# Minibinder substitutions against a Salinarimonas BLUF domain-containing protein

Target sequence: MTTLVRLVYVSRPRTVGRQGDSQGRSRKAPRRDSRDDFLAMCDEILVESRRRNADAALTGVLVAGPGLFAQVLEGGRAAVSDTFARICRDTRHEAIEILDMRAVDERRFSQWTMAFSDIADAPETLVARYRHGPSLDLRAMTPTALVAFLEAVAQAQAQDNALLGAPCPTAGFLDDVVFVEAAE

Starting minibinder: SRLREQANEFMEIYGRVAEKAESGTLTKEDIEEFTDELIELGKRVTHSQLSMYIIRVLDFLERQ

Computed backbone of the complex, before any changes:
Amino acid sequence: MTTLVRLVYVSRPRTVGRQGDSQGRSRKAPRRDSRDDFLAMCDEILVESRRRNADAALTGVLVAGPGLFAQVLEGGRAAVSDTFARICRDTRHEAIEILDMRAVDERRFSQWTMAFSDIADAPETLVARYRHGPSLDLRAMTPTALVAFLEAVAQAQAQDNALLGAPCPTAGFLDDVVFVEAAE
Amino acid sequence: SRLREQANEFMEIYGRVAEKAESGTLTKEDIEEFTDELIELGKRVTHSQLSMYIIRVLDFLERQ
């Protein structure tokens, strides 16, 4: 029986590696502001991670905040270890810090190969319950509080996804399915 | 709700893009019009997941 583990880490998102070499004018493309670039990067990460996590039987969530990624990965010890090694080489973030890694009896994020949420979209009443001071500080949370917070944020996002008017994306591949027909 | 209304606006635009892309009838003028519609919707959308969907369709149109 494979030992089930949960890894929680934070990191700092990194702008595209062209910073300082070109503030490049668009080619008429409308996605030049920094928020759109950040969201496009998040989307690329999600597409890649959902496919890889499905193949490796991993589940989890990616949460974005101001200058911050927080991520949970759940799965077999070897799969989580291999995936984290790849994550550490990813240049789209830096300053990676493990906040918790432990063996667990059950998954908390079993319904998602990789959920996504932006803390800015989370209900203020939810965020306020976990704030330690004037701002939200994930590093100041106990590991138990941090996992509970990230789960609650993912569940709030799932409610929003149900409102988006299309078949709500579920584990893995529905975001890719939305655009597969357009590519033909 | 506001999110549902904006999602319905997006799905209506996306449906028209997908129909023309599948039928091979997507013109340069169509791409310009759809791009403008999505940019205007994106200016009003603050929800990150919906913004991601809008950006995906804008990227698709740019590649056409």

All structures and effects on binding described here were predicted by computation, not measured.

## Candidate 1: M11->I

M11->I performed on a par with the parent, the starting design, in silico and was not kept. Binder M11, in the first helix, only grazed target L164, whereas isoleucine lay against target P167. Meanwhile binder L3 lost its contact with target L164, so one small hydrophobic contact may simply have replaced another.

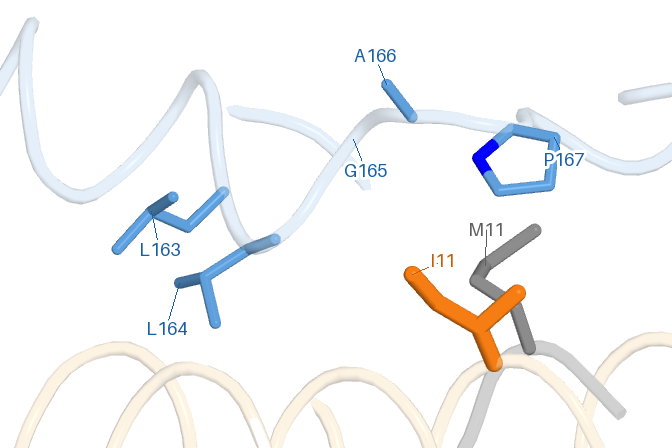
M11->I near target L164, A166 and P167, with the old side chain in gray, the new one in orange and target residues in blue. These views use one predicted model apiece and draw its polar contacts as dashes; the text follows the consensus of the predictions, so the two can differ.

## Candidate 2: I39->F and H47->N

With I39->F and H47->N, the candidate underperformed the parent in silico and was dropped. In the second helix, phenylalanine rested on target P30 just as isoleucine had. The clearer change was in the following loop, where binder H47 had lain against target D121 and D160 and hydrogen-bonded to D160. The smaller asparagine only brushed these residues and made no such bond. That was the likelier cause, though neither substitution was tested alone.

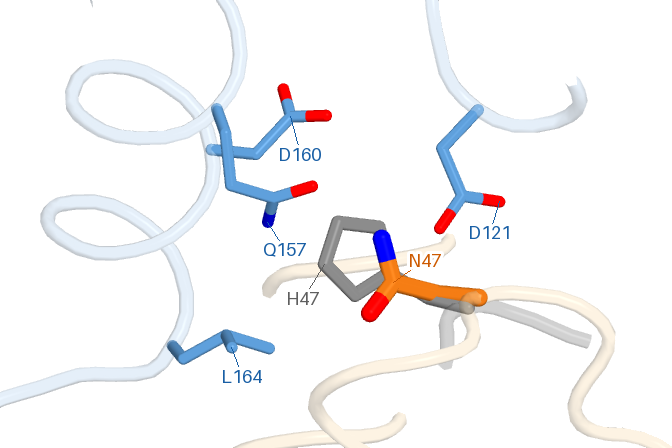
H47->N with target D121, Q157, D160 and L164.

## Candidate 3: L3->R, V45->T, S51->M and R56->M

Together, L3->R, V45->T, S51->M and R56->M underperformed the parent by a wide margin in silico. In the binder's third helix, R56 had formed a salt bridge with target D43 and a hydrogen bond to the backbone of target D175. Methionine still touched D43 but could supply neither interaction. Binder M51 traded serine's hydrogen bond to target R35 for contact with target L39, and loop residue T45 lost valine's faint contact with R35.

Binder R3 gained a salt bridge with target D160 but gave up leucine's contacts with target L163 and L164. Binder L50 and Y53 also came away from L164, and binder M52 from target L46. The new salt bridge apparently could not offset these scattered losses, and the set was discarded.

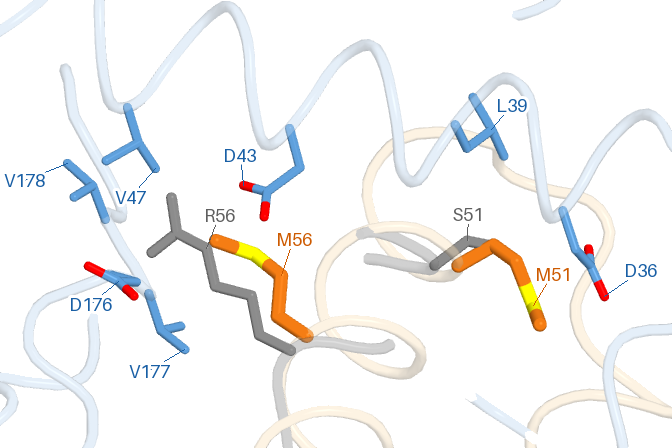
R56->M and S51->M with target D36, L39, D43 and V177.

## Candidate 4: I39->D

On its own, I39->D outperformed the parent in silico, and this candidate became the new parent. Binder I39 had rested on target P30, while the aspartate found no lasting partner, so the contacts did not explain the gain. One possibility is that a negative charge suited this arginine-rich target loop, which includes R31 and R32, better than a hydrophobic group did.

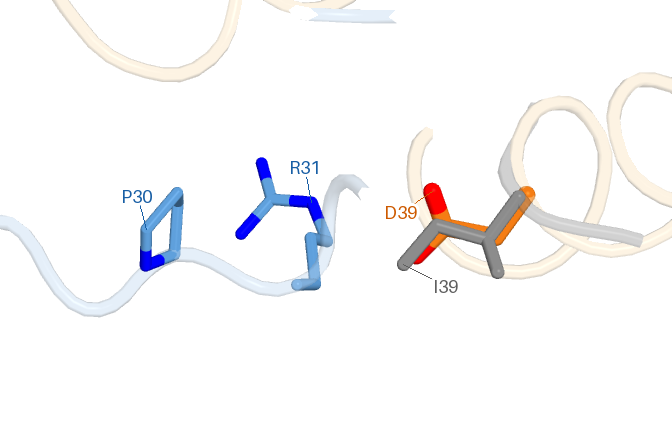
I39->D beside target P30 and R31.

## Candidate 5: G42->K and S51->K

The pair G42->K and S51->K outperformed the parent in silico, and both were carried forward. Binder G42, in the second helix, had made no persistent contact. Lysine reached across to form a salt bridge with target D36 and a hydrogen bond to the backbone of target R31. Binder K51 gave up serine's hydrogen bond to target R35 and lay against target L39, a contact suited to lysine's long aliphatic stem.

Nearby, binder T35 met target R31 and the binder's own D36 paired with that arginine, while binder S48 gained a hydrogen bond to target R35 and binder T46 lost one. The richer polar network plausibly drove the gain. Position 51 had also touched target L39 as methionine in candidate 3, so that contact was no guarantee of improvement.

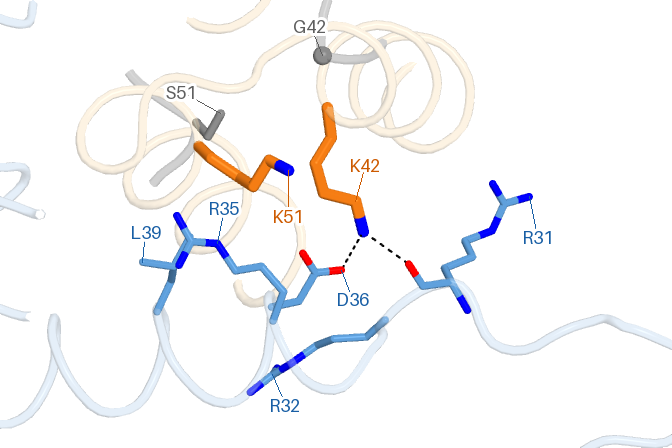
S51->K and G42->K with target R31, R35, D36 and L39.

## Candidate 6: E32->D

E32->D left in silico performance essentially unchanged, and the parent stayed. Neither acid at this second-helix position engaged the target. Binder T35, D36 and D39 lost their interactions with target R31, including a salt bridge that D39 had acquired in the parent, and D39 settled against target P30. The lack of a penalty suggested that these particular contacts were dispensable.

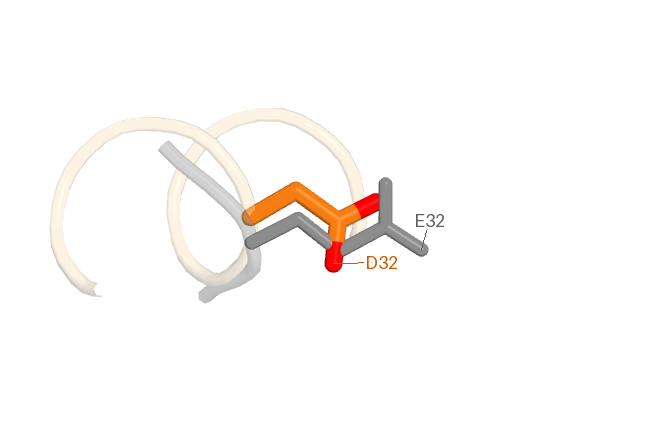
E32->D, with no target residue close enough to be shown.

## Candidate 7: R4->E, A7->G, M11->R and Y53->W

The candidate carrying R4->E, A7->G, M11->R and Y53->W outperformed the parent in silico and replaced it. Where binder M11 had only skimmed target L164 and A166, arginine donated a hydrogen bond to the backbone of L164. This residue lies at the end of a target helix, where exposed carbonyls generally welcome a positively charged donor.

Binder W53 kept tyrosine's contact with target L164, G7 loosened alanine's hold on it, and E4 stayed as marginal to target L163 as arginine had been. Binder L3 lost contact with target L163, and binder T35 with target R31. The new hydrogen bond was the most visible addition, but the gain could be assigned only to the whole set.

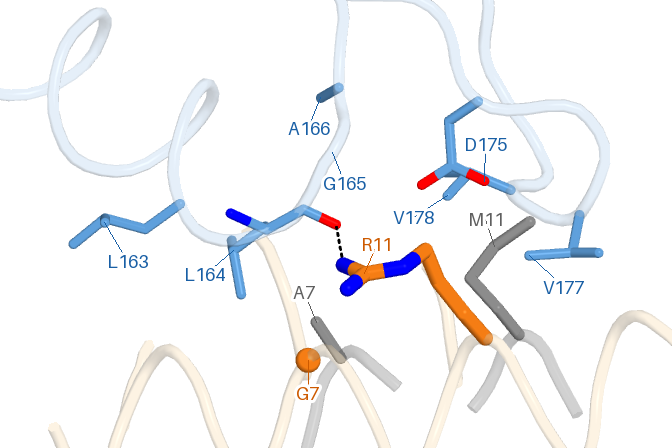
M11->R and A7->G near target L163, L164, G165 and A166.

## Candidate 8: G7->E, Y14->V, D39->F and R56->Q

Combining G7->E, Y14->V, D39->F and R56->Q gave a candidate that severely underperformed the parent in silico and was set aside. Binder Q56 hydrogen-bonded to target D43 but, being neutral, could not retain arginine's salt bridge. Binder F39 rested on target P30 in place of aspartate's salt bridge with target R31. Binder E7 made firmer contact with target L164 than glycine had, and position 14 was disengaged both before and after.

The binder also shifted on the target, and its K42 lost the hydrogen bond to the backbone of target R31. Removing charge pairs at two separate sites may have unsettled the pose, consistent with the earlier results at binder positions 39 and 56.

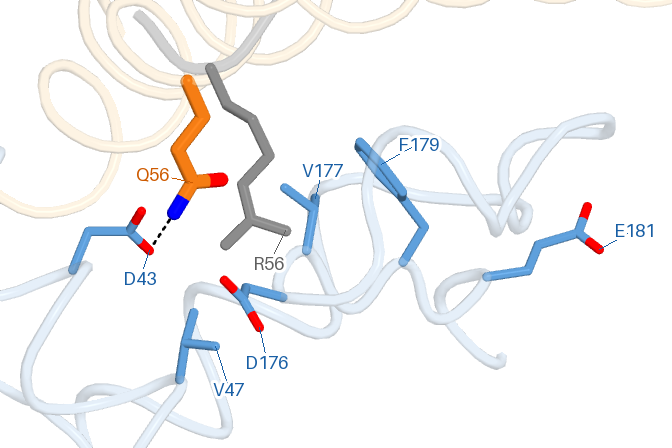
R56->Q with target D43, V47, V177 and F179.

## Candidate 9: E32->D

Made this time on the parent from candidate 7, E32->D was neutral in silico and was not adopted. Binder position 32 again stayed clear of the target with either side chain, and now no neighboring contacts changed.

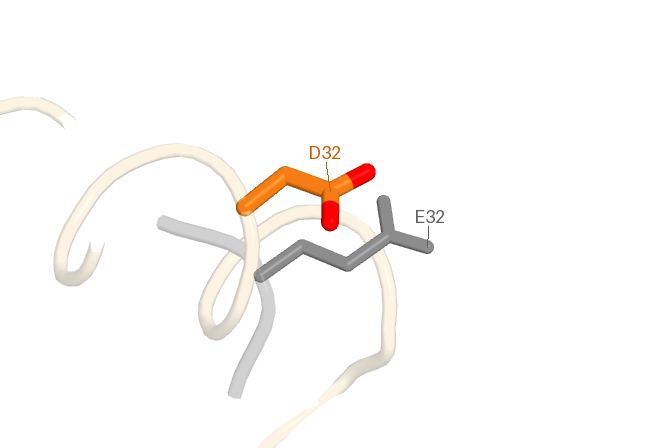
E32->D, with no target residue within drawing range.

## Candidate 10: I55->V and V57->T

In silico, I55->V with V57->T roughly matched the parent, which was retained. In the third helix, binder I55 had touched target D36 and L39, and the shorter valine reached only D36. Position 57 engaged nothing as either residue. The lost contact may have mattered little because binder S48, K51 and M52 also covered target L39.

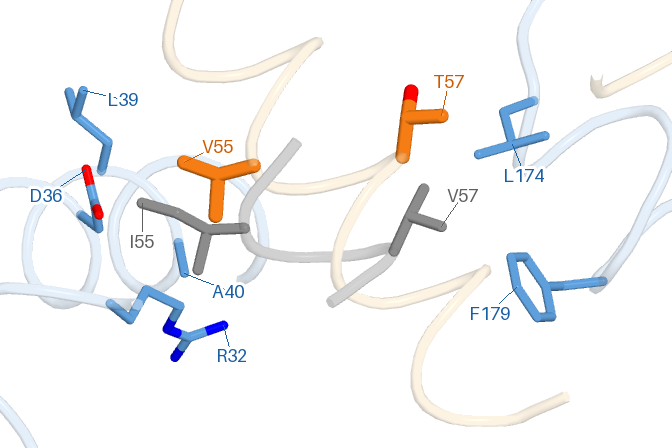
I55->V and V57->T near target D36, L39 and A40.

## Candidate 11: L50->M and M52->W

L50->M and M52->W underperformed the parent heavily in silico, and neither was kept. Binder M50 preserved leucine's contact with target L164. Binder M52, however, had nestled among target L39, C42, D43, L46 and F116. Tryptophan kept L39 and D43 but lost the others, touching target A40 and F179 instead. Its rigid ring was probably too bulky for a pocket that flexible methionine could enter.

Binder R56 also lost its salt bridge with target D43, and binder S48 no longer lay against target D118. New contacts from binder E4, Y14 and Q49 to target L163, F173 and F179, respectively, did not compensate.

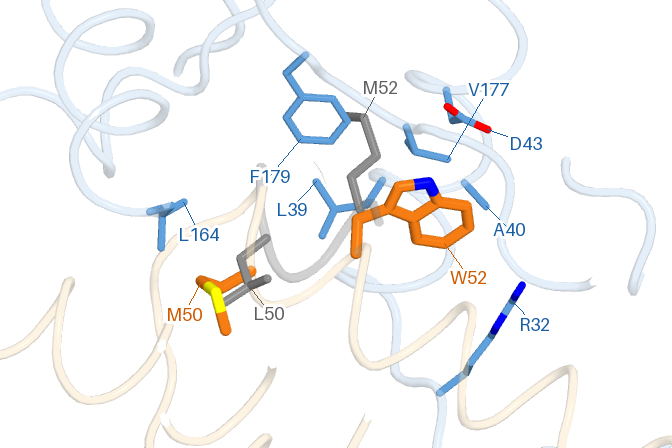
M52->W and L50->M with target L39, A40, D43, L164 and F179.

## Candidate 12: E40->D

E40->D made no appreciable difference in silico, so the parent stood. This second-helix position of the binder had no stable target contact with either acid, and its charge was conserved.

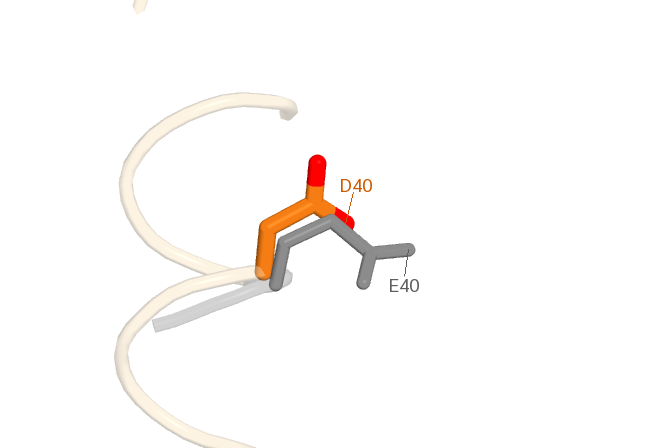
E40->D, with no target residue near enough to appear.

## Candidate 13: E22->Q and K28->D

The candidate with E22->Q and K28->D ran level with the parent in silico and was not taken further. Binder Q22, in the first helix, touched target F173 where glutamate had had no partner, while binder position 28 remained out of contact. Binder F10 and W53 picked up target F179, binder R56 met target V178, and binder D39 loosened against target R31. The added contacts with the target's C-terminal stretch appeared to be worth little.

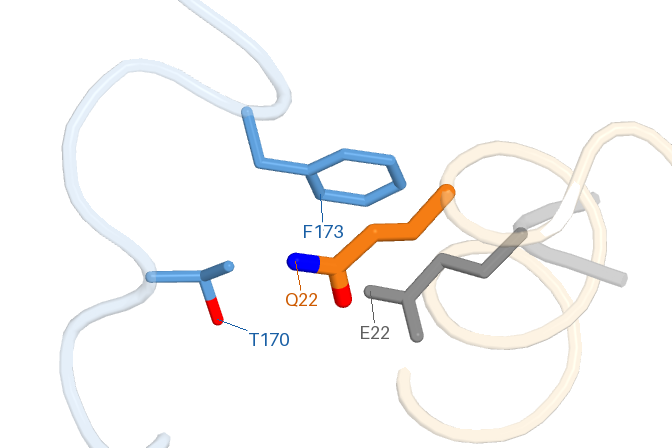
E22->Q near target T170 and F173.

## Candidate 14: T46->S and E62->A

T46->S with E62->A neither outperformed nor underperformed the parent in silico, and both were left behind. Serine in the binder's loop grazed target D121 as threonine had, and position 62, near the binder's end, held no contact as either residue. Trimming these side chains seemed to remove nothing the interface relied on.

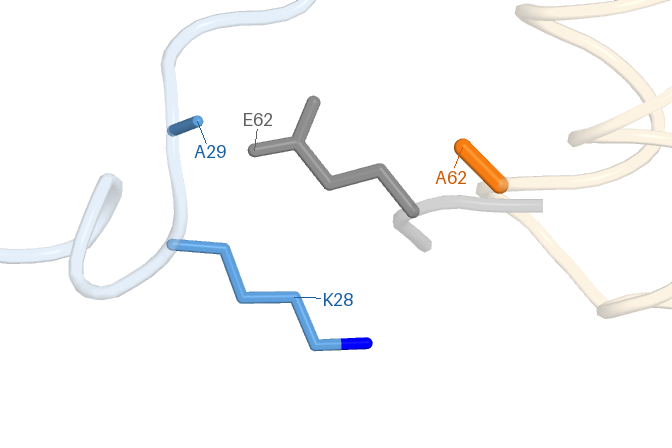
E62->A near target K28 and A29.

## Candidate 15: R11->I and S48->R

Paired, R11->I and S48->R underperformed the parent in silico and were not retained. Binder I11 could not make arginine's hydrogen bond to the backbone of target L164. Binder S48, at the start of the third helix, had hydrogen-bonded to both target R35 and D118. Arginine kept the backbone hydrogen bond to target D121 and touched more surface, including target A120, but lost both of those other bonds and brought a positive charge close to R35.

Binder Y14 gained contact with target F173, and binder Q49 a backbone hydrogen bond to target D121. Repulsion and the missing hydrogen bonds probably outweighed these, though the shares of the two substitutions were not separated.

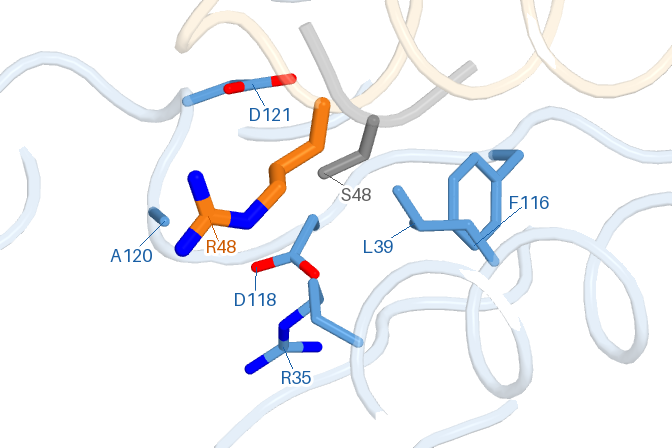
S48->R with target R35, L39, D118 and D121.

## The resulting design

Candidate 7 was the best overall, carrying R4->E, A7->G, M11->R, I39->D, G42->K, S51->K and Y53->W. It far outperformed the starting design in silico, and its interface was predicted with confidence.

Final minibinder: SRLEEQGNEFREIYGRVAEKAESGTLTKEDIEEFTDELDELKKRVTHSQLKMWIIRVLDFLERQ

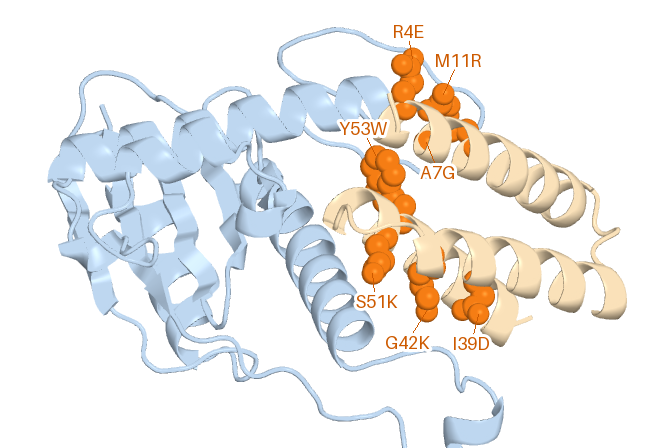
The whole final complex, with the target in pale blue, the binder in pale orange and side chains that differ from the start as orange spheres.

## What the predictions favor for this target

The predictions favored an interface centered on the binder's third helix and the loop before it. That meant a slender hydrophobic residue at binder position 52 for the pocket of target L39, C42, L46 and F116, and arginine at 56 opposite target D43. Every large drop coincided with the loss of that salt bridge. It also meant a small hydrogen-bonding residue at 48, between target R35 and D118, and histidine at 47 against target D160.

On one flank, the favored binder covered target L164 with hydrophobic L3, L50 and W53 and bonded to its backbone through R11. On the other, it matched charges, with binder D39 near target R31, K42 against target D36 and D59 against target R32, while K51 lay along target L39. Only aspartate at 39 was shown to help by itself; the other gains came in groups.

The changes to avoid, all inferred from combined substitutions, were a bulky ring at binder position 52, a neutral residue at 56, arginine at 48, asparagine at 47 and phenylalanine at 39. The substitutions tried at binder positions 22, 28, 32, 40, 46, 55, 57 and 62 were tolerated but brought no predicted gain in binding.